User: A methionine sits in a loop of my target, a HIRAN domain-containing protein from Finegoldia. How does this antibody Fv meet the surface around it?

Target: MADLTKKDDESLKNILIRNNRIENIPKSQGDIYLCECTLAHTTKIEKIEEVEASLKMGDKMIFYRELEDSSDHFAIRVETVNKIKLGYIPRQNNIVIARLMDAGKMIYGELSAKKLRGRWMRMNVKIFLHEI

Starting Fv: VH: QVQLQESGPGLVKPSETLSLTCSISGVPIFLFLFSWIRQSPGKGLEWIGYIISSGSTNYNPSLKSRLTISVDTSKNQFSLKITSVTAADTAVYYCASGRLGYFLGMFYWGQGTPVTVSS VL: EIVLTQSPATLSVSPGGRASLSCRASQSVGNYLSWYQQKPGQAPRLVIYGASNRYTDISPRFSGSRSGTDFNLTISRMQSGDFAVYFCQQGKNNLVTFGQGTKLEIK

The predicted pose of the binder on its target:
């Protein structure tokens, strides 16, 4: 497992470095910035106006693997720390993130943008790897 | 370095409440779930329940009516209470921790604390 | 409720030998099955997670595999420290259950 997931990890990091100007990659103690994505499936947030008002930039986002999704083996549900479901990591970003999670890596997100658009919310999340 | 340590009385009388605390160090607790697991003498492991830093819990359905698990994030502690105990609650009690979002296993364990329910 | 059935209850193996321990789930748990080793007087220790991933510092002599709802733990070239009780565990739907254990002892 570790050797297979190392290849995927390095591939993701290389893509992010080439595409995202290395001097602009955010840093925190012990954490590695991986990528930024727009959450998918944000049309089902209950009480969306209240949820939008409660969200602050930099809020931590917790990722959950979903085993029961037969259409996407790499599905990752995104919640606030208070278990408010916000949406999913989009399919184009989720394979490497899911494999890192399955290999026991600590992956989390930080809210980096939000905009309420009627009955859906555009949200960007920066994704980090926390190394112990 | 994640460390978990159980504490509490080792002897509890029948019909009273068993109460244990687990102290946590070495982690940002928002990334973890925290479980209580017990093992009766010469028997297997029984999961009791878990809690996350928000206070949200999941309990073993067979014990749920008698359980309370709580967390105090300011003290980095979580606790277990089981009411109306009987001899069947005699066991070694462990606190353990797994990573949030991922129910693969308990990566960190306390050393365990024996609790006897006896008159 | 998902029941994990381990077999055999006891397995005797000579030092240097090979052990294969079985865990069968009563319904699908995907790859979310873990194996623990427990020596007398100690807490359980994680050995395998995600059906086949070795935990940190676990010898490559340990390997896990899955075929549907059947899971196996294989230990090659048995050493004295490998004789212990082994438990499997799943956590589907936020509910955790353990198998009843397999005792691995010296033949």
């Amino acid at each position: 497992m570790a050797d297979l997931t190392k290849k995927d990890d390095e591939s993701l990091k290389n893509i992010l470095i080439r595409n995202n100007r290395i001097e602009n990659i955010p840093k925190s103690q012990g954490d590695i910035y991986l990528c930024e994505c727009t959450l998918a499936h944000t049309t089902k947030i209950e009480k969306i106006e209240e949820v939008e008002a409660s969200l602050k930039m930099g809020d931590k986002m917790i990722f959950y693997r979903e085993l029961e999704d037969s259409s996407d083996h790499f599905a990752i549900r995104v919640e606030t720390v208070n278990k408010i479901k916000l949406g999913y990591i989009p399919r184009q970003n989720n394979i490497v993130i899911a494999r890192l999670m399955d290999a026991g890596k600590m992956i989390y997100g930080e809210l980096s943008a939000k905009k309420l658009r009627g009955r859906w919310m555009r949200m960007n999340v920066k994704i980090f790897l926390h190394e112990i | 370095q994640v460390q978990l340590q159980e504490s509490g009385p080792g002897l509890v009388k029948p019909s009273e409440t068993l109460s244990l605390t687990c102290s946590i160090s070495g982690v940002p607790i928002f990334l973890f779930l925290f479980s209580w697991i017990r093992q009766s003498p010469g028997k297997g492991l029984e999961w009791i329940g878990y809690i996350i830093s928000s206070g949200s819990t999941n309990y073993n359905p067979s014990l749920k009516s008698r359980l309370t698990i709580s967390v105090d994030t300011s003290k980095n502690q979580f606790s277990l209470k089981i009411t109306s105990v009987t001899a069947a609650d005699t066991a070694v009690y462990y606190c353990a921790s797994g990573r949030l979002g991922y129910f693969l296993g308990m990566f960190y364990w306390g050393q365990g604390t024996p609790v006897t329910v006896s008159s | 409720e998902i029941v994990l059935t381990q077999s055999p209850a006891t397995l005797s193996v000579s030092p240097g030998g090979r052990a294969s321990l079985s865990c069968r789930a009563s319904q699908s748990v995907g790859n979310y099955l873990s194996w623990y080793q427990q020596k007398p007087g100690q807490a359980p220790r994680l050995v395998i997670y995600g059906a086949s991933n070795r935990y940190t510092d676990i010898s490559p002599r340990f390997s896990g595999s899955r075929s549907g709802t059947d899971f196996n733990l294989t230990i090659s070239r048995m050493q004295s420290g490998d004789f212990a009780v082994y438990f499997c565990q799943q956590g589907k739907n936020n509910l955790v259950t353990f198998g009843q254990g397999t005792k691995l002892e010296i033949k």

Reply: That is Met106, touched by heavy chain (HC) Phe32 and HC Arg99. Other HC residues cover the strand residues Ile62, Tyr64 and Tyr108, while the light chain (LC) meets Leu67 and Asp102. Numbering is sequential along each chain, and residues without HC or LC are the target's. All structures and binding effects here are computed, not measured.

User: What happens with HC Ser56 to Asn plus HC Leu100 to Arg?

Reply: HC Ser56 in CDR-H2 grazes Lys83, and HC Leu100 in CDR-H3 rests on Ile62 and Tyr64. The variant is predicted to bind better and becomes the current lead. The asparagine lies against Lys83, while the arginine keeps Ile62 and hydrogen-bonds to Tyr64 and the Val81 backbone. A long chain with a polar tip seems to suit this mixed surface, though either replacement may contribute.

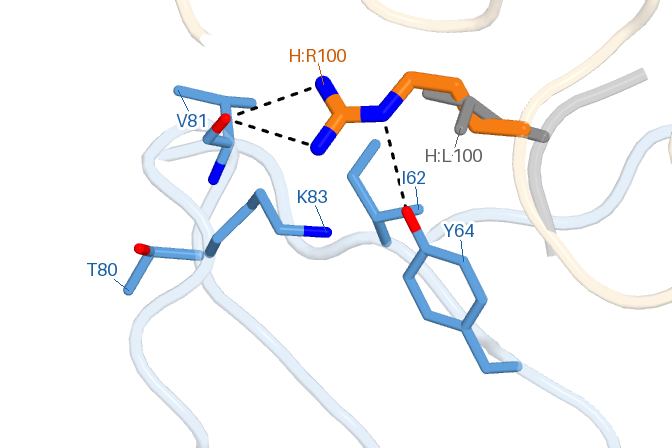
HC Leu100 to Arg, old side chain gray and new orange, with the target's Ile62, Tyr64 and Val81 in blue. The close-ups each come from a single predicted structure, whose polar contacts are dashed; a bond that most other predictions lack is treated as absent in the text.

User: And HC Phe32 to Ile with HC Arg99 to Gln?

Reply: Both touch Met106, and HC Arg99 hydrogen-bonds to the backbone of Met101, Gly104 and Lys105. This scores level with the current lead, which stays. Glutamine keeps the Gly104 and Lys105 bonds, suggesting a neutral donor can serve. Isoleucine hardly reaches Met106, but HC Val27 and HC Leu31 now cover it.

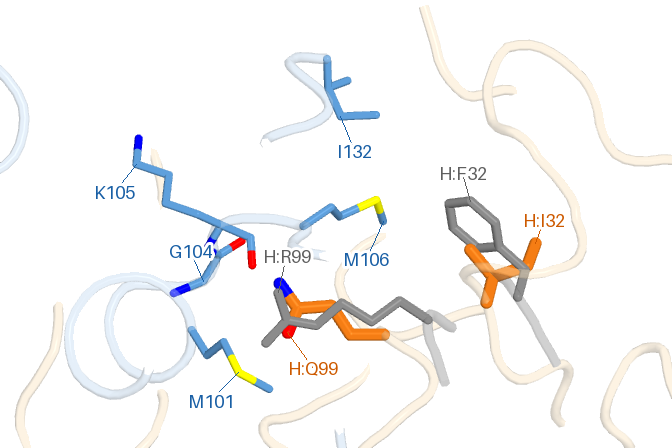
HC Arg99 to Gln and HC Phe32 to Ile near Gly104, Lys105 and Met106.

User: What about HC Arg99 to Asp?

Reply: Replacing that same backbone-bonding arginine gives a variant predicted to bind worse. Aspartate touches Met106 but loses all those hydrogen bonds, probably because it is short and cannot donate to carbonyl oxygens.

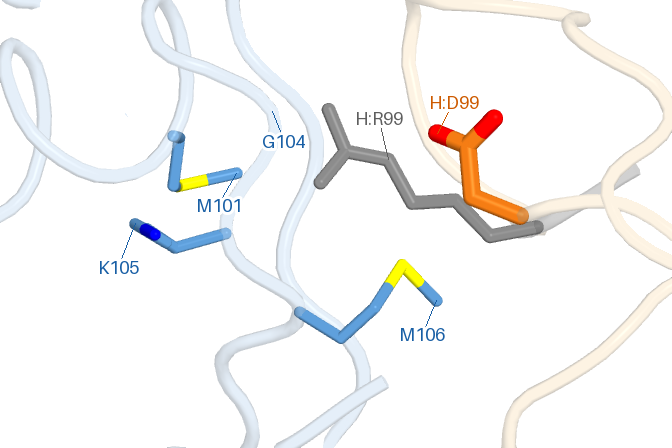
HC Arg99 to Asp beside Met101, Gly104, Lys105 and Met106.

User: Suppose HC Leu31 to Arg comes with LC Ser28 to Asp?

Reply: HC Leu31 in CDR-H1 sits against Tyr108 and His130, and LC Ser28 brushes Glu68. The pair scores far below the current lead, and no reliable pose emerges. Charge on a ring-lined patch, or one acid near another, could be responsible.

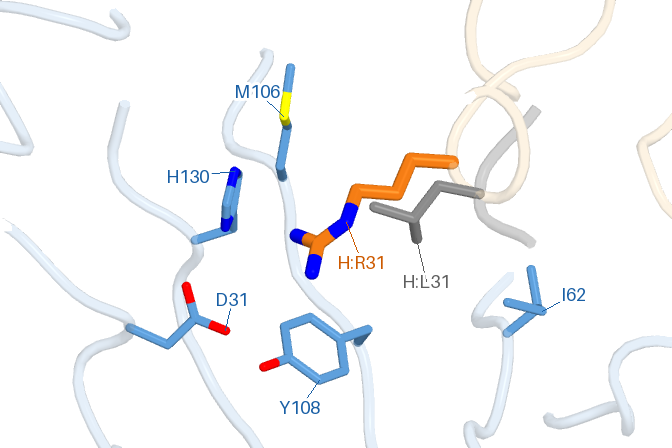
HC Leu31 to Arg with Met106, Tyr108 and His130.

User: How does LC Asn31 to Gly fare?

Reply: This CDR-L1 asparagine only skims Leu67. Predicted to bind better, the glycine variant becomes the current lead. Its backbone hydrogen-bonds to that of Leu67, perhaps because losing the side chain allows a closer approach. CDR-H3 also gains backbone bonds, from HC Gly101 to Arg65 and from HC Tyr102 to Lys105 and Ile107, although HC Arg99 loses those to Met101 and Lys105.

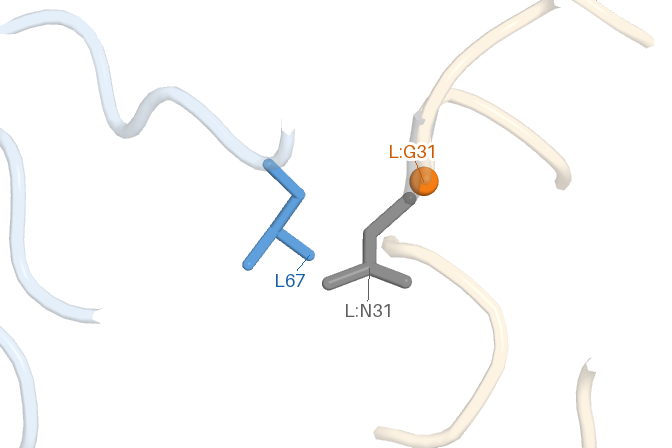
LC Asn31 to Gly beside Leu67, with the old binder laid onto the new pose.

User: What does HC Phe30 to Ile do?

Reply: The CDR-H1 ring spans Lys60, Ile62 and Tyr108. The variant scores below the current lead. Isoleucine touches Lys60 and Val81 but misses Ile62 and Tyr108, so bridging those strands probably takes a broader side chain.

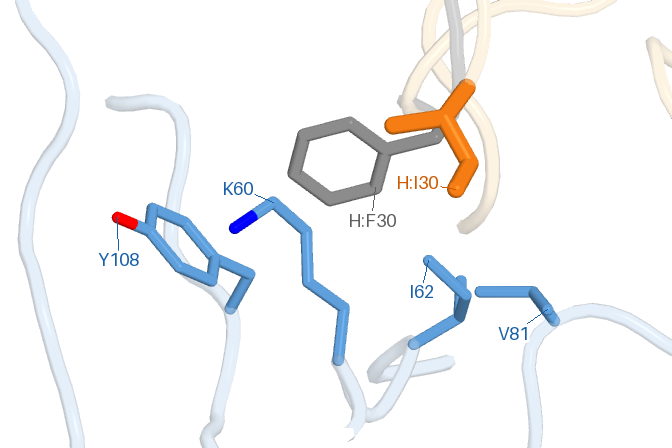
HC Phe30 to Ile among Lys60, Ile62, Val81 and Tyr108.

User: And HC Leu31 to Tyr together with LC Tyr49 to Leu?

Reply: HC Leu31 now contacts Met106, Tyr108 and His130, and framework LC Tyr49 hydrogen-bonds to the backbone of Asp102 and Gly104. The combination is predicted to bind worse. The new tyrosine loses His130, and the new leucine, lacking a hydroxyl, merely grazes Asp102. Either loss could matter.

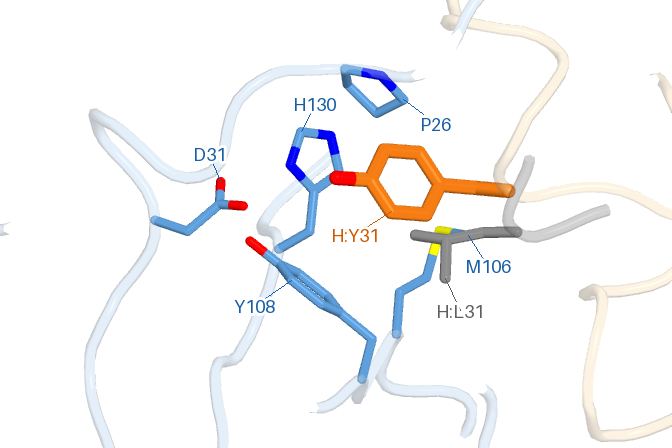
HC Leu31 to Tyr near Met106, Tyr108 and His130, with the old binder laid onto the new pose.

User: What about HC Leu31 to Gly alone?

Reply: That removes the side chain lying on Met106, Tyr108 and His130. The variant scores far below the current lead, with no dependable pose. Leucine probably supplies a hydrophobic anchor, though glycine may also loosen the loop.

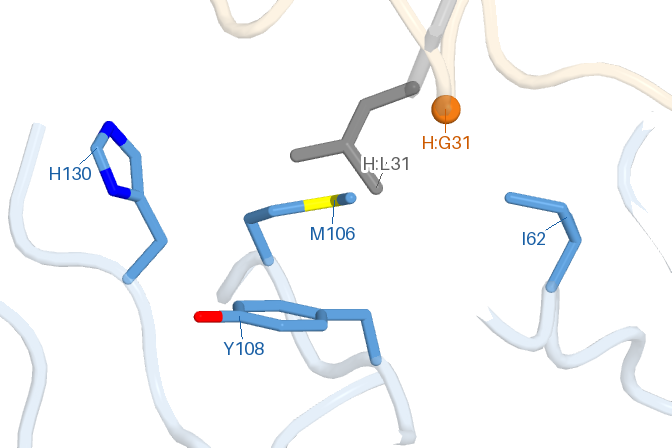
HC Leu31 to Gly facing Ile62, Met106, Tyr108 and His130.

User: What comes of HC Arg100 to Ala?

Reply: The arginine lies along Ile62 and Val81, bonding to Tyr64 and the Val81 backbone. With alanine, the Fv is predicted to bind much worse. It scarcely reaches Ile62 and Phe63, and the bond between HC Gly101 and Arg65 disappears too. The arginine's reach and polar tip appear to steady CDR-H3.

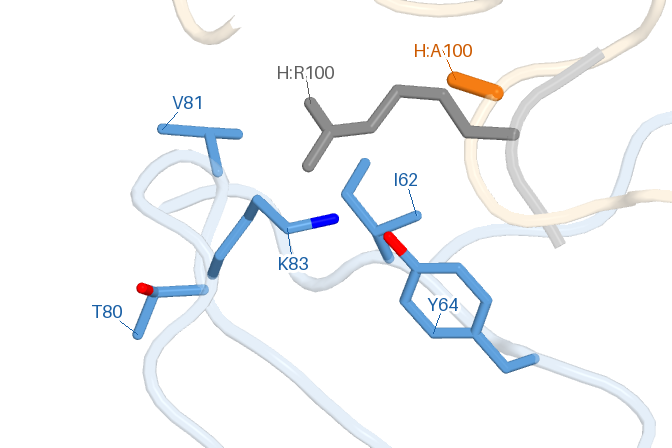
HC Arg100 to Ala near Ile62, Tyr64 and Val81.

User: And its neighbour, HC Gly101 to Phe?

Reply: The glycine pairs backbone to backbone with Arg65. Here the variant scores well below the current lead. The ring finds Met101 and Met106, but the Arg65 bond goes, as do HC Tyr102's bonds to Lys105 and Ile107. Bulk likely disturbs the close fit of the loop.

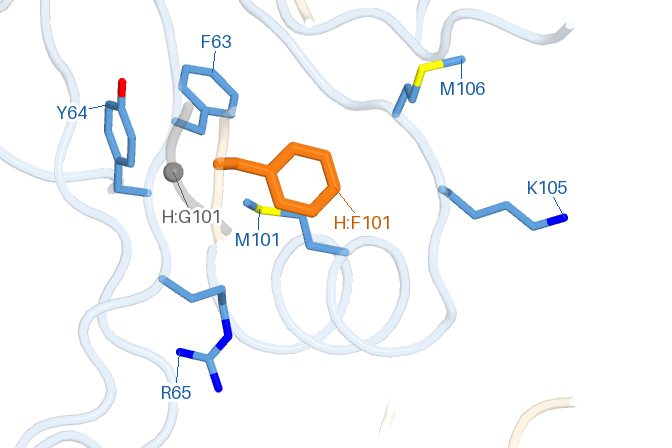
HC Gly101 to Phe with Arg65, Met101 and Met106.

User: How about HC Arg99 to Tyr plus LC Tyr32 to Trp?

Reply: HC Arg99 touches Met106 and bonds to the Gly104 backbone, while LC Tyr32 bonds to Glu68 and the Arg65 backbone. Together the replacements are predicted to bind worse. The pose shifts: the new tyrosine bonds to the Ile107 backbone instead, and tryptophan rests on Arg65 and Leu67 without the former hydrogen bonds. Larger rings may displace the loops, but their effects cannot be separated.

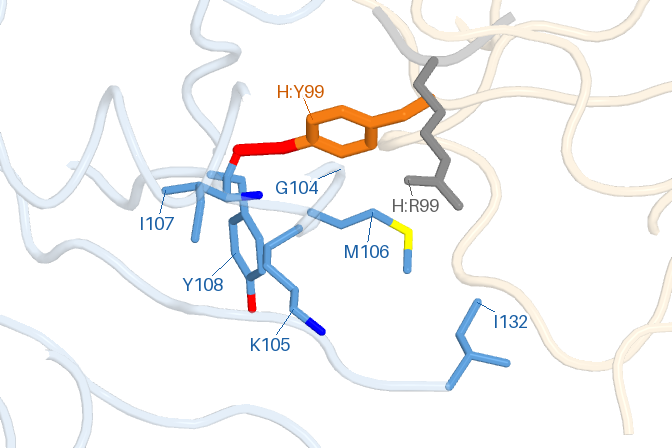
HC Arg99 to Tyr near Gly104, Met106 and Ile107.

User: What of LC Asn94 to Trp?

Reply: This CDR-L3 asparagine has only a glancing contact with Lys83. The variant scores below the current lead. Tryptophan finds no stable partner, and HC Tyr102 loses its Lys105 and Ile107 bonds, an indirect change the contacts do not explain.

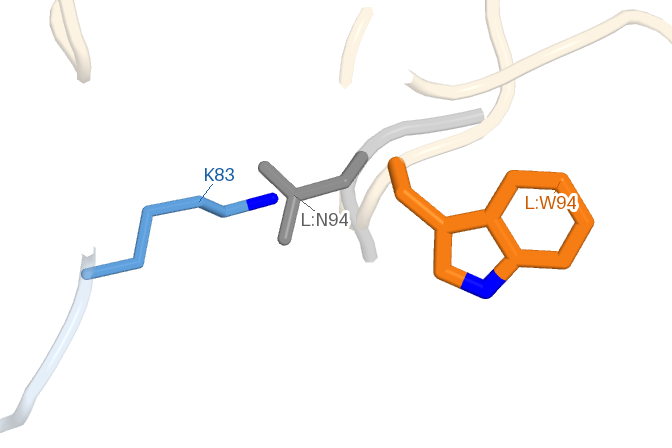
LC Asn94 to Trp beside Lys83.

User: And LC Asn53 to His with LC Asn94 to Glu?

Reply: LC Asn53 in CDR-L2 lies against Asp102, and LC Asn94 grazes Lys83. This variant scores above the current lead and takes its place. Histidine keeps the Asp102 contact, glutamate lightly touches Tyr64, Arg77 and Lys83, and HC Phe30 gains Val81. An acid near basic residues may help, but no salt bridge appears there, and neither replacement can be credited alone.

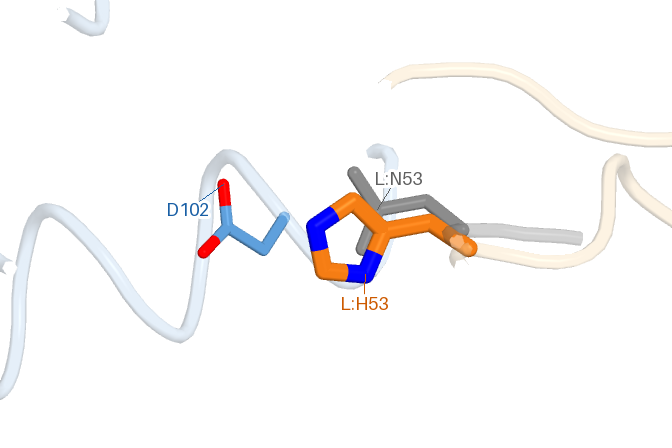
LC Asn53 to His beside Asp102.

User: What happens with HC Tyr108 to Leu and LC Gly50 to Met?

Reply: HC Tyr108 just reaches Ile132, and LC Gly50 just reaches Leu67. The pair is predicted to bind worse. Leucine makes no lasting contact, while methionine settles against Leu67 and Asp102. However, HC Phe103 loses Arg65 and Leu67, and HC Arg100 loses its Tyr64 bond, so the methionine may crowd CDR-H3.

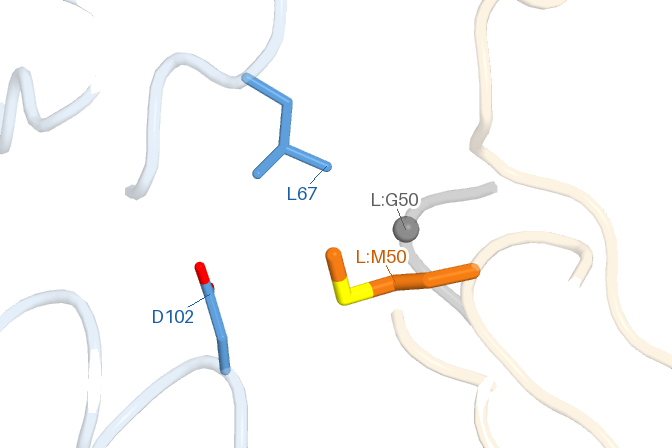
LC Gly50 to Met with Leu67 and Asp102.

User: And LC Gly30 to Leu?

Reply: This glycine also skims Leu67. Leucine there scores below the current lead. It adds contact with Leu67, but HC Tyr102 trades its Lys105 and Ile107 bonds for one to the Asp102 backbone, suggesting that the extra bulk changes how the Fv sits.

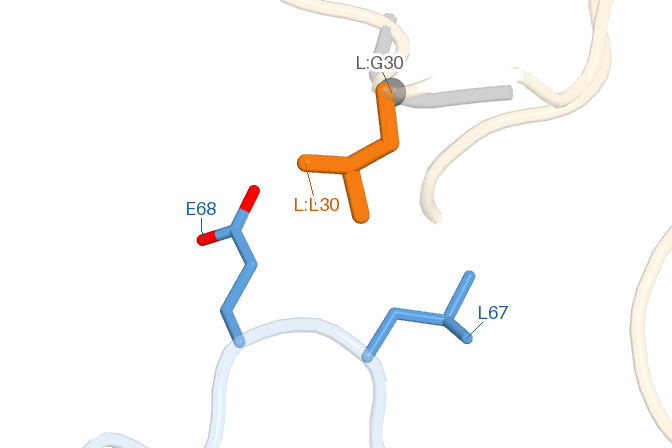
LC Gly30 to Leu near Leu67 and Glu68, with the old binder laid onto the new pose.

User: What about HC Phe30 to Leu with HC Tyr102 to Trp?

Reply: HC Phe30 covers Lys60, Ile62, Val81 and Tyr108. HC Tyr102 touches Met101 and bonds to the backbone of Lys105 and Ile107. The variant is predicted to bind worse. Leucine, like isoleucine earlier, misses Ile62 and Tyr108, and tryptophan bonds to the Met101 backbone in place of tyrosine's partners. Both changes plausibly contribute.

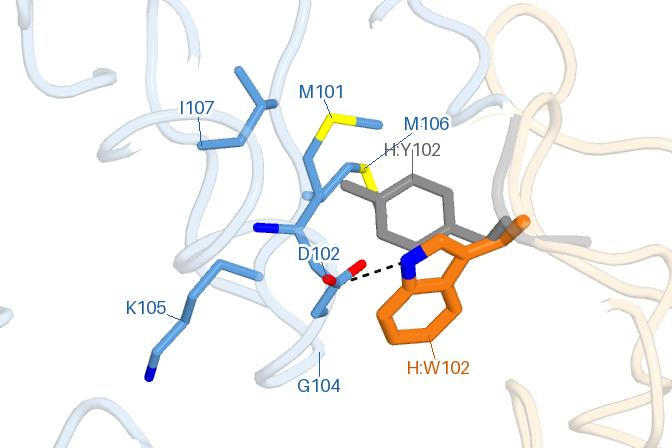
HC Tyr102 to Trp among Met101, Gly104, Lys105 and Ile107.

User: Which design is best overall?

Reply: The one carrying HC Ser56 to Asn, HC Leu100 to Arg, LC Asn31 to Gly, LC Asn53 to His and LC Asn94 to Glu. It is predicted to bind far better than the start, with a confidently modelled interface.

Final Fv: VH: QVQLQESGPGLVKPSETLSLTCSISGVPIFLFLFSWIRQSPGKGLEWIGYIISSGNTNYNPSLKSRLTISVDTSKNQFSLKITSVTAADTAVYYCASGRRGYFLGMFYWGQGTPVTVSS VL: EIVLTQSPATLSVSPGGRASLSCRASQSVGGYLSWYQQKPGQAPRLVIYGASHRYTDISPRFSGSRSGTDFNLTISRMQSGDFAVYFCQQGKNELVTFGQGTKLEIK

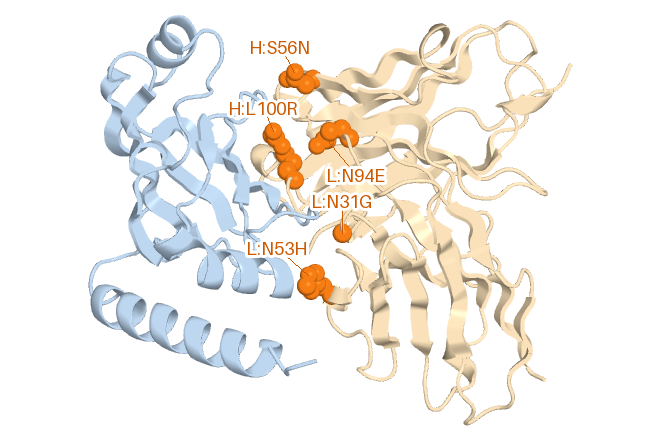
The whole final complex, target pale blue and binder pale orange, with side chains that differ from the start as orange spheres.

User: So what does this target want from a binder?

Reply: The predictions favor hydrophobic cover for Ile62, Met106 and Tyr108, supplied by a broad ring at HC Phe30 and a medium aliphatic side chain at HC Leu31. They also favor hydrogen bonds to the target's backbone: long donors at HC Arg100 for Val81 and HC Arg99 for Gly104, with glutamine apparently tolerated at the latter, and tyrosines at HC 102, LC 32 and LC 49. Glycines at HC 101 and LC 31 appear to let the backbones meet at Arg65 and Leu67.

They disfavor shortening HC Arg100, removing the HC Leu31 side chain, placing aspartate at HC 99, and adding bulk at HC Gly101, LC Gly30 or LC 94. New hydrophobic contact tends to be a poor trade when it costs the hydrogen bonds of CDR-H3.